The surface covered by the binder is a mostly helical face of the target, an ArnR1-like winged helix-turn-helix domain-containing protein from Nitrososphaeria. It mixes acidic and basic side chains with a small greasy patch, and two loop segments complete it. The binder is a nanobody, a single antibody domain that makes most of its contacts through three loops, CDR1 to CDR3. Every structure and every outcome reported here was computed; none was measured, and whether any of these designs truly binds is unknown.

Target sequence: MAKVQNPDDNEATIPKIEDKILEILFTLSNQQTPLTSDDELRAFLTESTGSSNFDIALENLIVGGFVSRIGNDEYKITMNGIDEHSKRNNEGMLF
Starting binder sequence: EVKLVESGGGLVQPGGSLRLSCAASGSNIILPFMGWYRQTPGKQRDLVADIALTLSAFYGDSVKGRFTISRDNTKNTVYLQMNSLKPEDTAVYYCYGIDLSARRYWGQGTQVTVSS

Predicted structure:
Amino acid sequence: MAKVQNPDDNEATIPKIEDKILEILFTLSNQQTPLTSDDELRAFLTESTGSSNFDIALENLIVGGFVSRIGNDEYKITMNGIDEHSKRNNEGMLF
Amino acid sequence: EVKLVESGGGLVQPGGSLRLSCAASGSNIILPFMGWYRQTPGKQRDLVADIALTLSAFYGDSVKGRFTISRDNTKNTVYLQMNSLKPEDTAVYYCYGIDLSARRYWGQGTQVTVSS
Repeated sequence: MAKVQNPDDNEATIPKIEDKILEILFTLSNQQTPLTSDDELRAFLTESTGSSNFDIALENLIVGGFVSRIGNDEYKITMNGIDEHSKRNNEGMLF
Repeated sequence: EVKLVESGGGLVQPGGSLRLSCAASGSNIILPFMGWYRQTPGKQRDLVADIALTLSAFYGDSVKGRFTISRDNTKNTVYLQMNSLKPEDTAVYYCYGIDLSARRYWGQGTQVTVSS
């Protein structure tokens, strides 16, 4: 196994970015806010993220069916994404 | 305009506890996310924890299991309960909030020092 490269690095891991994107889109869907671009989505991220890790995380969520691309640059959480968000959110509490 | 007012920092011995508070004051604004970053000398600012309006919380790896973030949406106030404090937790802790336009607001910071 290669040396662990940077547990103290400012970059968030892809799974943490995925979790955060789901939370952002879920929270904004409850507030009737038009989230329209990946630039706006990046502006909501609270952790330092590299462009590559953000792109990979977003694509993972789209390929997984948790996030839909609507029109040219809009993103929204899907029903499967809401379910996945609930699962990830409940990991430390119940089932 | 939103103003963030922090309180609760200080000096504590290793293994001790502190509770930070941060109240958003100003106009009646919606802050989908509120939370805490910290900055140690010689390092970049790190996410400690944040919490959504839905009360879903996110934690940095180094504090998970020891710190608990909570928020009272009726007061626009976020709290950070810090238990089992270690010298490595010594930092300036900054409250932050993000509004619906993704605009970020920062507190002025409160010092937490964990030392024998």

Residues are numbered sequentially along each chain as shown, not by an antibody scheme. In the starting model, the binder's CDR1 residue Phe33 lay against the target's Glu23, Ile24, Thr27 and Phe44. In CDR2, Asp50 formed a salt bridge with the target's Lys20, while Thr54 and Ser56 hydrogen-bonded to its Glu23. In CDR3, Ile98 and Ala102 met the target's Phe44, Leu100 met its Gln31, and Tyr96 met its Thr46. Each round changed one binder residue in the best design so far.

Round 1 placed tryptophan in place of Phe58, in CDR2. Taken on its own, this mutation appeared to be binding-neutral in the prediction, and the starting design was kept. Phe58 had packed against the target's Asp19, Lys20 and Glu23; the modelled Trp58 kept only Lys20, and the salt bridge between the binder's Asp61 and the target's Lys16 disappeared. These losses would suggest a weaker design, so the contacts do not explain the even result.

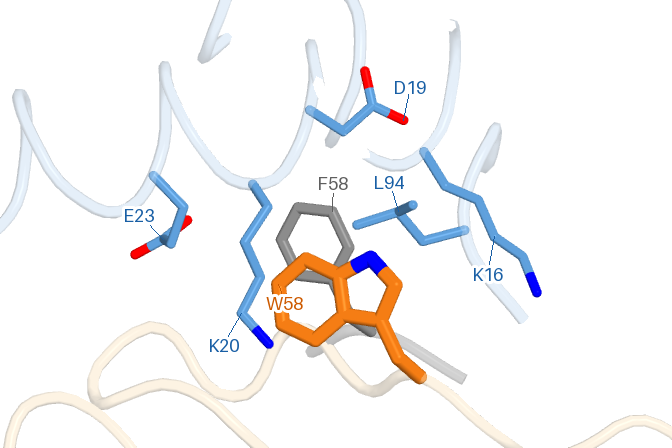
Close-up of tryptophan in place of Phe58, with the old side chain in gray, the new one in orange and the target's Lys16, Asp19, Lys20, Glu23 and Leu94 in blue. Dashes in these pictures mark polar contacts in a single prediction; the text follows the consensus of the predictions, so the two can differ.

Round 2 tested methionine in place of Asp50, in CDR2. The binder was predicted to be much looser than the best design so far, and the mutation was dropped. Asp50 had paired with the target's Lys20 and hydrogen-bonded to its Thr46. The model could not place the methionine variant reliably, so its own contacts are unknown. A likely reason is that methionine carries no charge to answer the lysine.

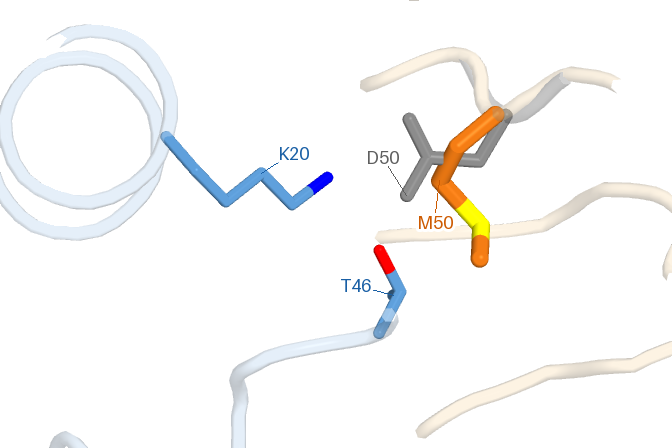
Close-up of methionine in place of Asp50, laid onto the earlier design's pose, with the target's Lys20 and Thr46.

Round 3 introduced lysine in place of Ser56, in CDR2. With this mutation the binder ended up binding better, according to the prediction, and it became the best design so far. Ser56 had hydrogen-bonded to the target's Glu23 and Asn89; Lys56 instead packed along Glu23. Elsewhere the binder's Ile30 gained contact with the target's Gln31, Pro32 with Phe44, and Thr54 with Glu23. A positive side chain beside an acidic one probably helped, though the neighboring gains may have contributed.

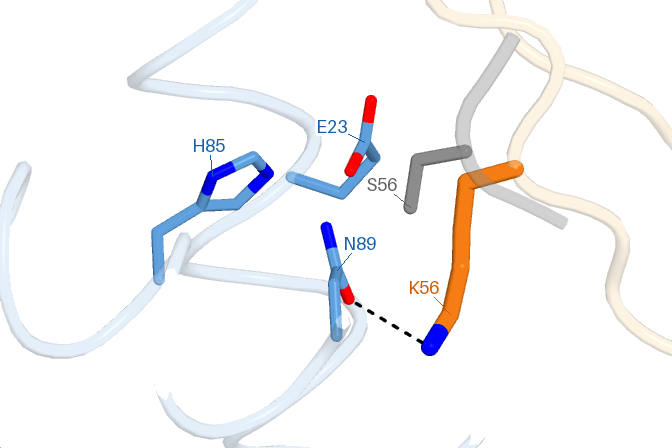
Close-up of lysine in place of Ser56, with the target's Glu23, His85 and Asn89.

Round 4 put methionine in place of Pro32, in CDR1. Modelled against the target, this variant showed a large predicted loss in affinity, and Pro32 was retained. The proline had packed on the target's Thr27 and Phe44. No trustworthy placement emerged for the methionine variant, so the new contacts cannot be read. One possible cause is that the long, flexible methionine was harder to settle here than the compact proline.

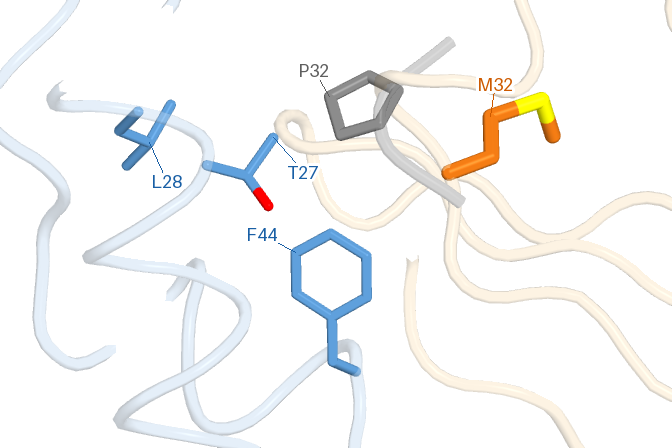
Close-up of methionine in place of Pro32, with the target's Thr27, Leu28 and Phe44.

Round 5 tried phenylalanine in place of Leu100, in CDR3. Taken on its own, the mutation appeared to disfavor binding in the prediction, and it was not carried forward. Leu100 had packed on the target's Gln31 alone, whereas Phe100 reached Thr27, Leu28 and Gln31. Against that, the binder's Ile30 lost its contact with Gln31. The broader contact did not pay off, perhaps because the larger ring disturbed its surroundings.

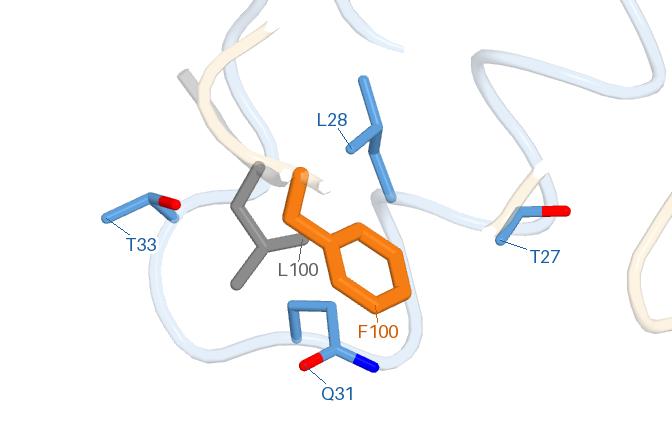
Close-up of phenylalanine in place of Leu100, with the target's Thr27, Leu28, Gln31 and Thr33.

Round 6 substituted glycine in place of Ala102, in CDR3. The binder was predicted to be looser than the best design so far, which stayed unchanged. Ala102 had packed on the target's Glu40 and Phe44. Gly102 made only marginal contact with Ala43 and Phe44. The simplest inference is that removing the alanine's methyl group left too little side chain to fill this spot.

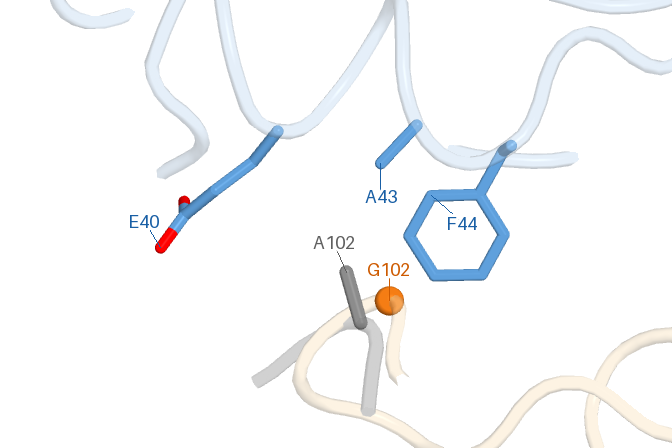
Close-up of glycine in place of Ala102, with the target's Glu40, Ala43 and Phe44.

Round 7 exchanged Thr54, in CDR2, for isoleucine. With isoleucine in place of Thr54 the binder ended up binding worse, by prediction, and the threonine stayed. Thr54 had both hydrogen-bonded to and packed on the target's Glu23, and had also touched Phe26. Ile54 kept only the packing on Glu23. Isoleucine's side chain cannot hydrogen-bond, which plausibly accounts for part of the loss.

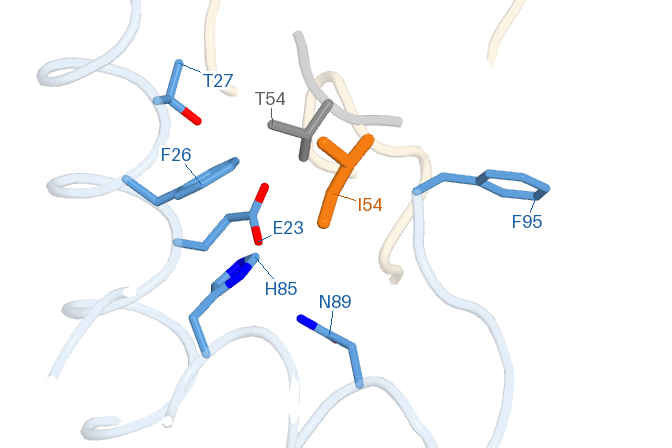
Close-up of isoleucine in place of Thr54, with the target's Glu23, Phe26, Thr27, His85, Asn89 and Phe95.

Round 8 returned to CDR1 with isoleucine in place of Pro32. Modelled against the target, the variant showed a predicted gain in affinity and became the best design so far. Ile32 packed on the same target residues as the proline, Thr27 and Phe44. The binder's Ala102 gained contact with the target's Ala43, while Ile30 lost Gln31. The listed contacts barely separate the two designs; a branched, greasy side chain may simply suit this patch better.

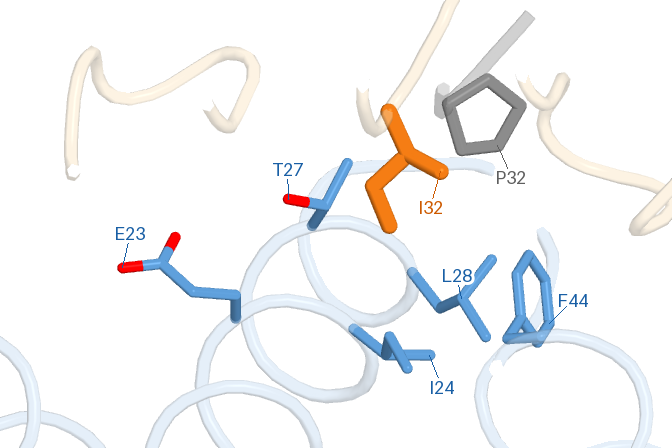
Close-up of isoleucine in place of Pro32, with the target's Glu23, Ile24, Thr27, Leu28 and Phe44.

Round 9 installed phenylalanine in place of Ala52, in CDR2. Taken on its own, this mutation appeared to disfavor binding strongly in the prediction, and Ala52 was kept. The alanine had packed on the target's Glu23; Phe52 spread over Lys20, Glu23 and Ile24. At the same time the binder's Phe33 lost its packing on Lys20 and Glu23. The new ring probably took space that Phe33 had been using.

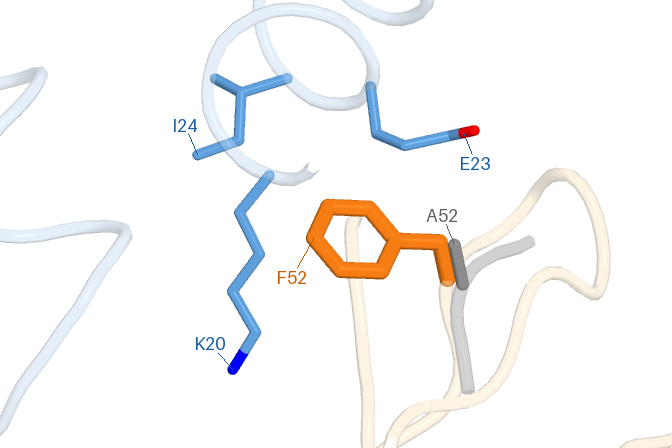
Close-up of phenylalanine in place of Ala52, with the target's Lys20, Glu23 and Ile24.

Round 10 made a conservative exchange in CDR3, lysine in place of Arg104. The binder was predicted to be tighter than the best design so far, and the mutation was carried forward. Both side chains hydrogen-bonded to the backbone of the target's Ala43, but Lys104 also packed on Thr46. The binder's Tyr37 gained a hydrogen bond to Thr46 as well. The slimmer lysine may have fitted this edge more easily while keeping the positive charge.

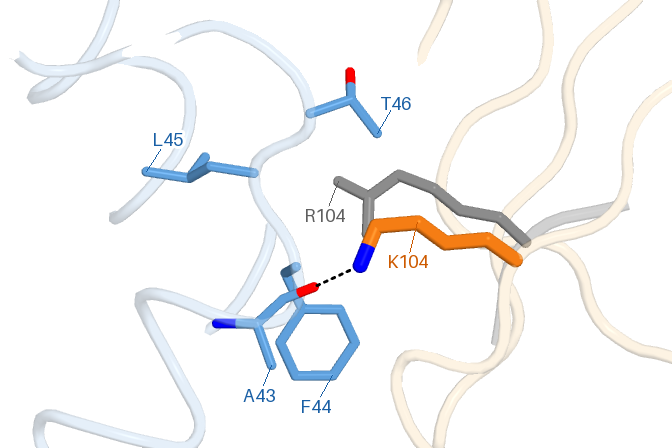
Close-up of lysine in place of Arg104, with the target's Ala43, Phe44, Leu45 and Thr46.

Round 11 placed glutamine in place of Tyr96, in CDR3. With this mutation the binder ended up binding better, again by prediction, and it became the best design so far. Tyr96 had only packed on the target's Thr46; Gln96 kept that packing and added a hydrogen bond to the same residue. The binder's Tyr37 lost its own hydrogen bond to Thr46. A polar side chain facing a polar threonine is a reasonable explanation.

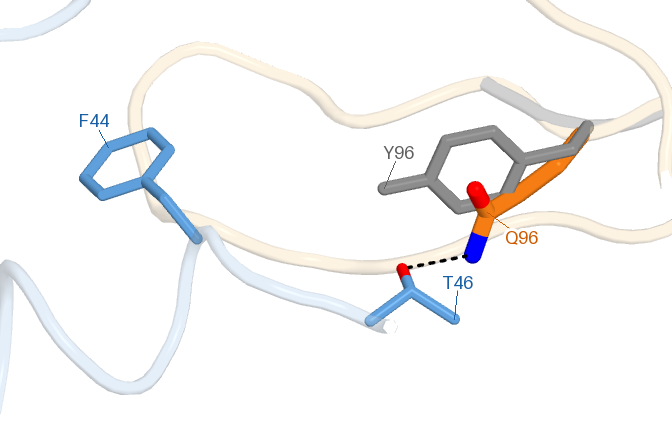
Close-up of glutamine in place of Tyr96, with the target's Phe44 and Thr46.

Round 12 tested leucine in place of Asp99, in CDR3. Modelled against the target, the variant showed no predicted change in affinity, and Asp99 stayed. Both side chains made only fleeting contact with the target's Phe44. The hydrogen bond from the binder's Lys56 to the backbone of the target's Arg88 was lost, without visible penalty. Position 99 probably sits too far from the target for its side chain to matter much.

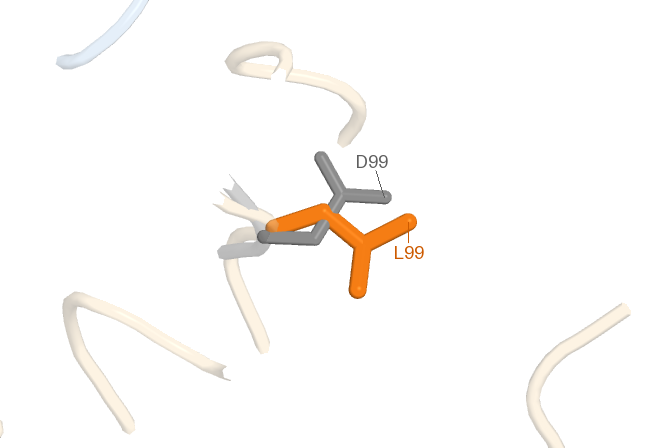
Close-up of leucine in place of Asp99, where no target residue lies close enough to be drawn.

Round 13 brought glutamate in place of Leu100, in CDR3. Taken on its own, the mutation appeared to disfavor binding strongly in the prediction, and it was rejected. Leu100 had packed on the target's Gln31; Glu100 only grazed Leu28, Gln31 and Phe44. The binder's Lys56 lost its salt bridge with the target's Asp19 and its hydrogen bond to the Arg88 backbone, though it gained one to Asn89. Placing a charge beside greasy residues was probably costly.

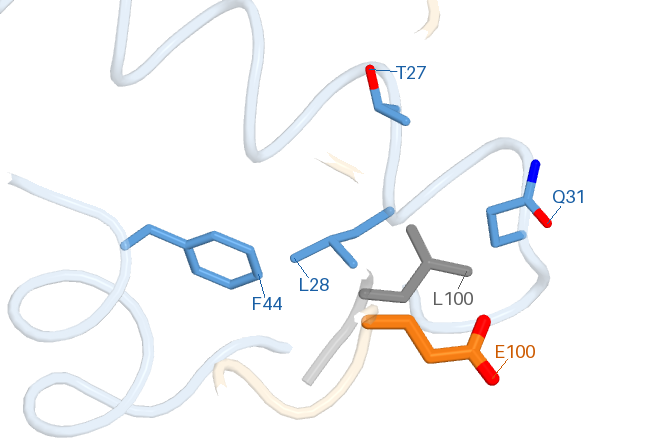
Close-up of glutamate in place of Leu100, with the target's Thr27, Leu28, Gln31 and Phe44.

Round 14 set methionine in place of Leu53, in CDR2. The binder was predicted to be on par with the best design so far, which was left as it was. Before and after, the side chain made only slight contact with the target's Thr27. Exchanging one greasy side chain for another of similar size would be expected to change little at such a peripheral point.

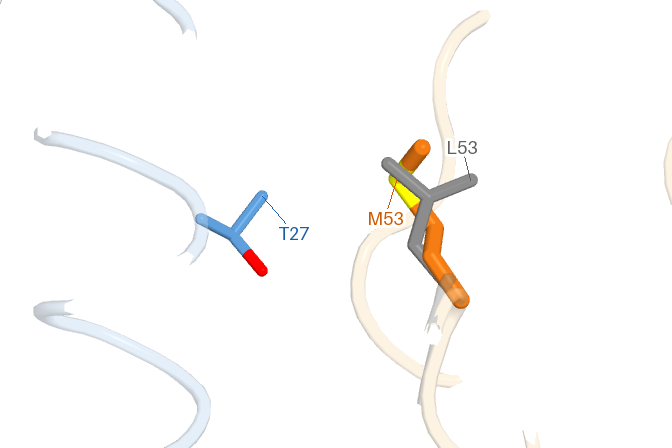
Close-up of methionine in place of Leu53, with the target's Thr27.

Round 15 put histidine in place of Ile32, in CDR1. With this mutation the binder ended up binding far worse in the prediction, and Ile32 was kept. His32 packed on the same target residues as the isoleucine, Ile24, Thr27 and Phe44, and even added a hydrogen bond to Thr27. The contacts therefore do not explain the result. One possibility is the cost of burying a polar ring in a greasy setting.

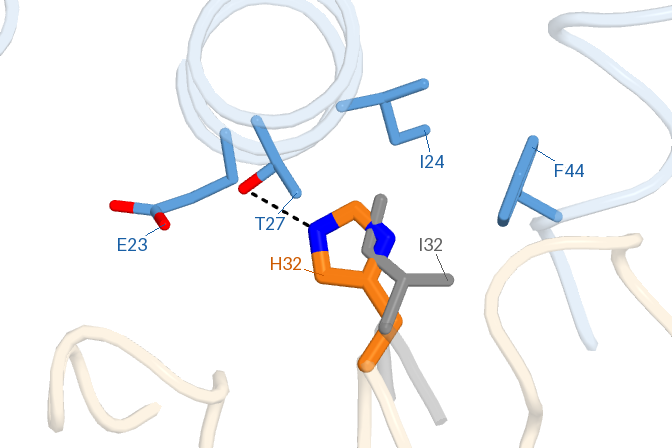
Close-up of histidine in place of Ile32, with the target's Glu23, Ile24, Thr27 and Phe44.

Round 16 tried isoleucine in place of Leu100, in CDR3. Modelled against the target, this variant showed no predicted change in affinity, and the leucine remained. Both side chains packed on the target's Gln31. The hydrogen bond from the binder's Lys56 to the Arg88 backbone was lost, again without visible penalty. Two greasy side chains of equal size appear interchangeable here.

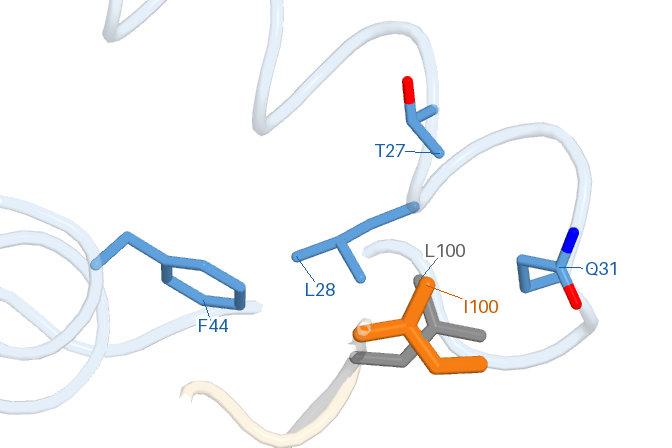
Close-up of isoleucine in place of Leu100, with the target's Thr27, Leu28, Gln31 and Phe44.

The best design overall was the one reached in round 11. It carried Lys56, Ile32, Lys104 and Gln96, and was predicted to bind far better than the starting design.

Final binder sequence: EVKLVESGGGLVQPGGSLRLSCAASGSNIILIFMGWYRQTPGKQRDLVADIALTLKAFYGDSVKGRFTISRDNTKNTVYLQMNSLKPEDTAVYYCQGIDLSARKYWGQGTQVTVSS

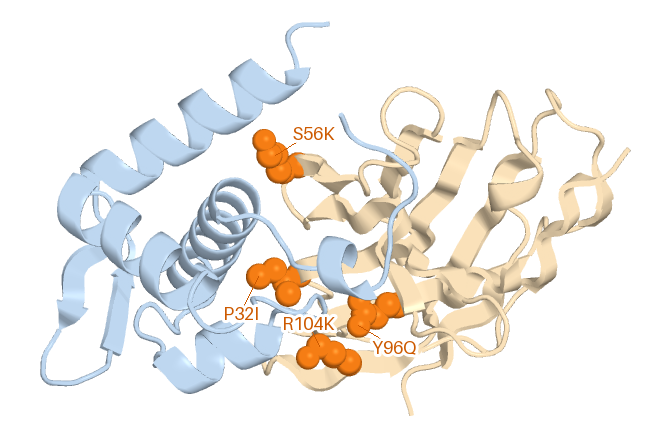
The whole final complex, with the target in pale blue, the binder in pale orange and the side chains that differ from the start as orange spheres.

For this target, the predictions favored a binder that matched charge at one end of the site and stayed compact and greasy at the other. On the helical face, an acid at position 50 faced the target's Lys20, and its replacement by methionine was among the costliest changes. Lysine at position 56 suited the acidic pair Asp19 and Glu23, forming a salt bridge with Asp19 in the final model. Threonine at position 54 was favored over isoleucine, consistent with its hydrogen bond to Glu23.

Around the target's Thr27 and Phe44, position 32 favored isoleucine over proline, and either of these over methionine or histidine. Position 100, beside Gln31, accepted leucine or isoleucine but neither phenylalanine nor glutamate. Small side chains were needed nearby: alanine at position 102 outperformed glycine, and alanine at position 52 far outperformed phenylalanine. At the loop around Thr46, glutamine at position 96 and lysine at position 104 were preferred to the original tyrosine and arginine.

Positions 53 and 99 tolerated the single changes tried, as did position 58, though that one was tested only in the starting design. The predictions advise against removing the charge at position 50, adding bulk at positions 52 and 100, or putting polar or charged groups at positions 32 and 100. They also caution against counting contacts alone, since several variants touched as much of the target, or more, and still fared worse.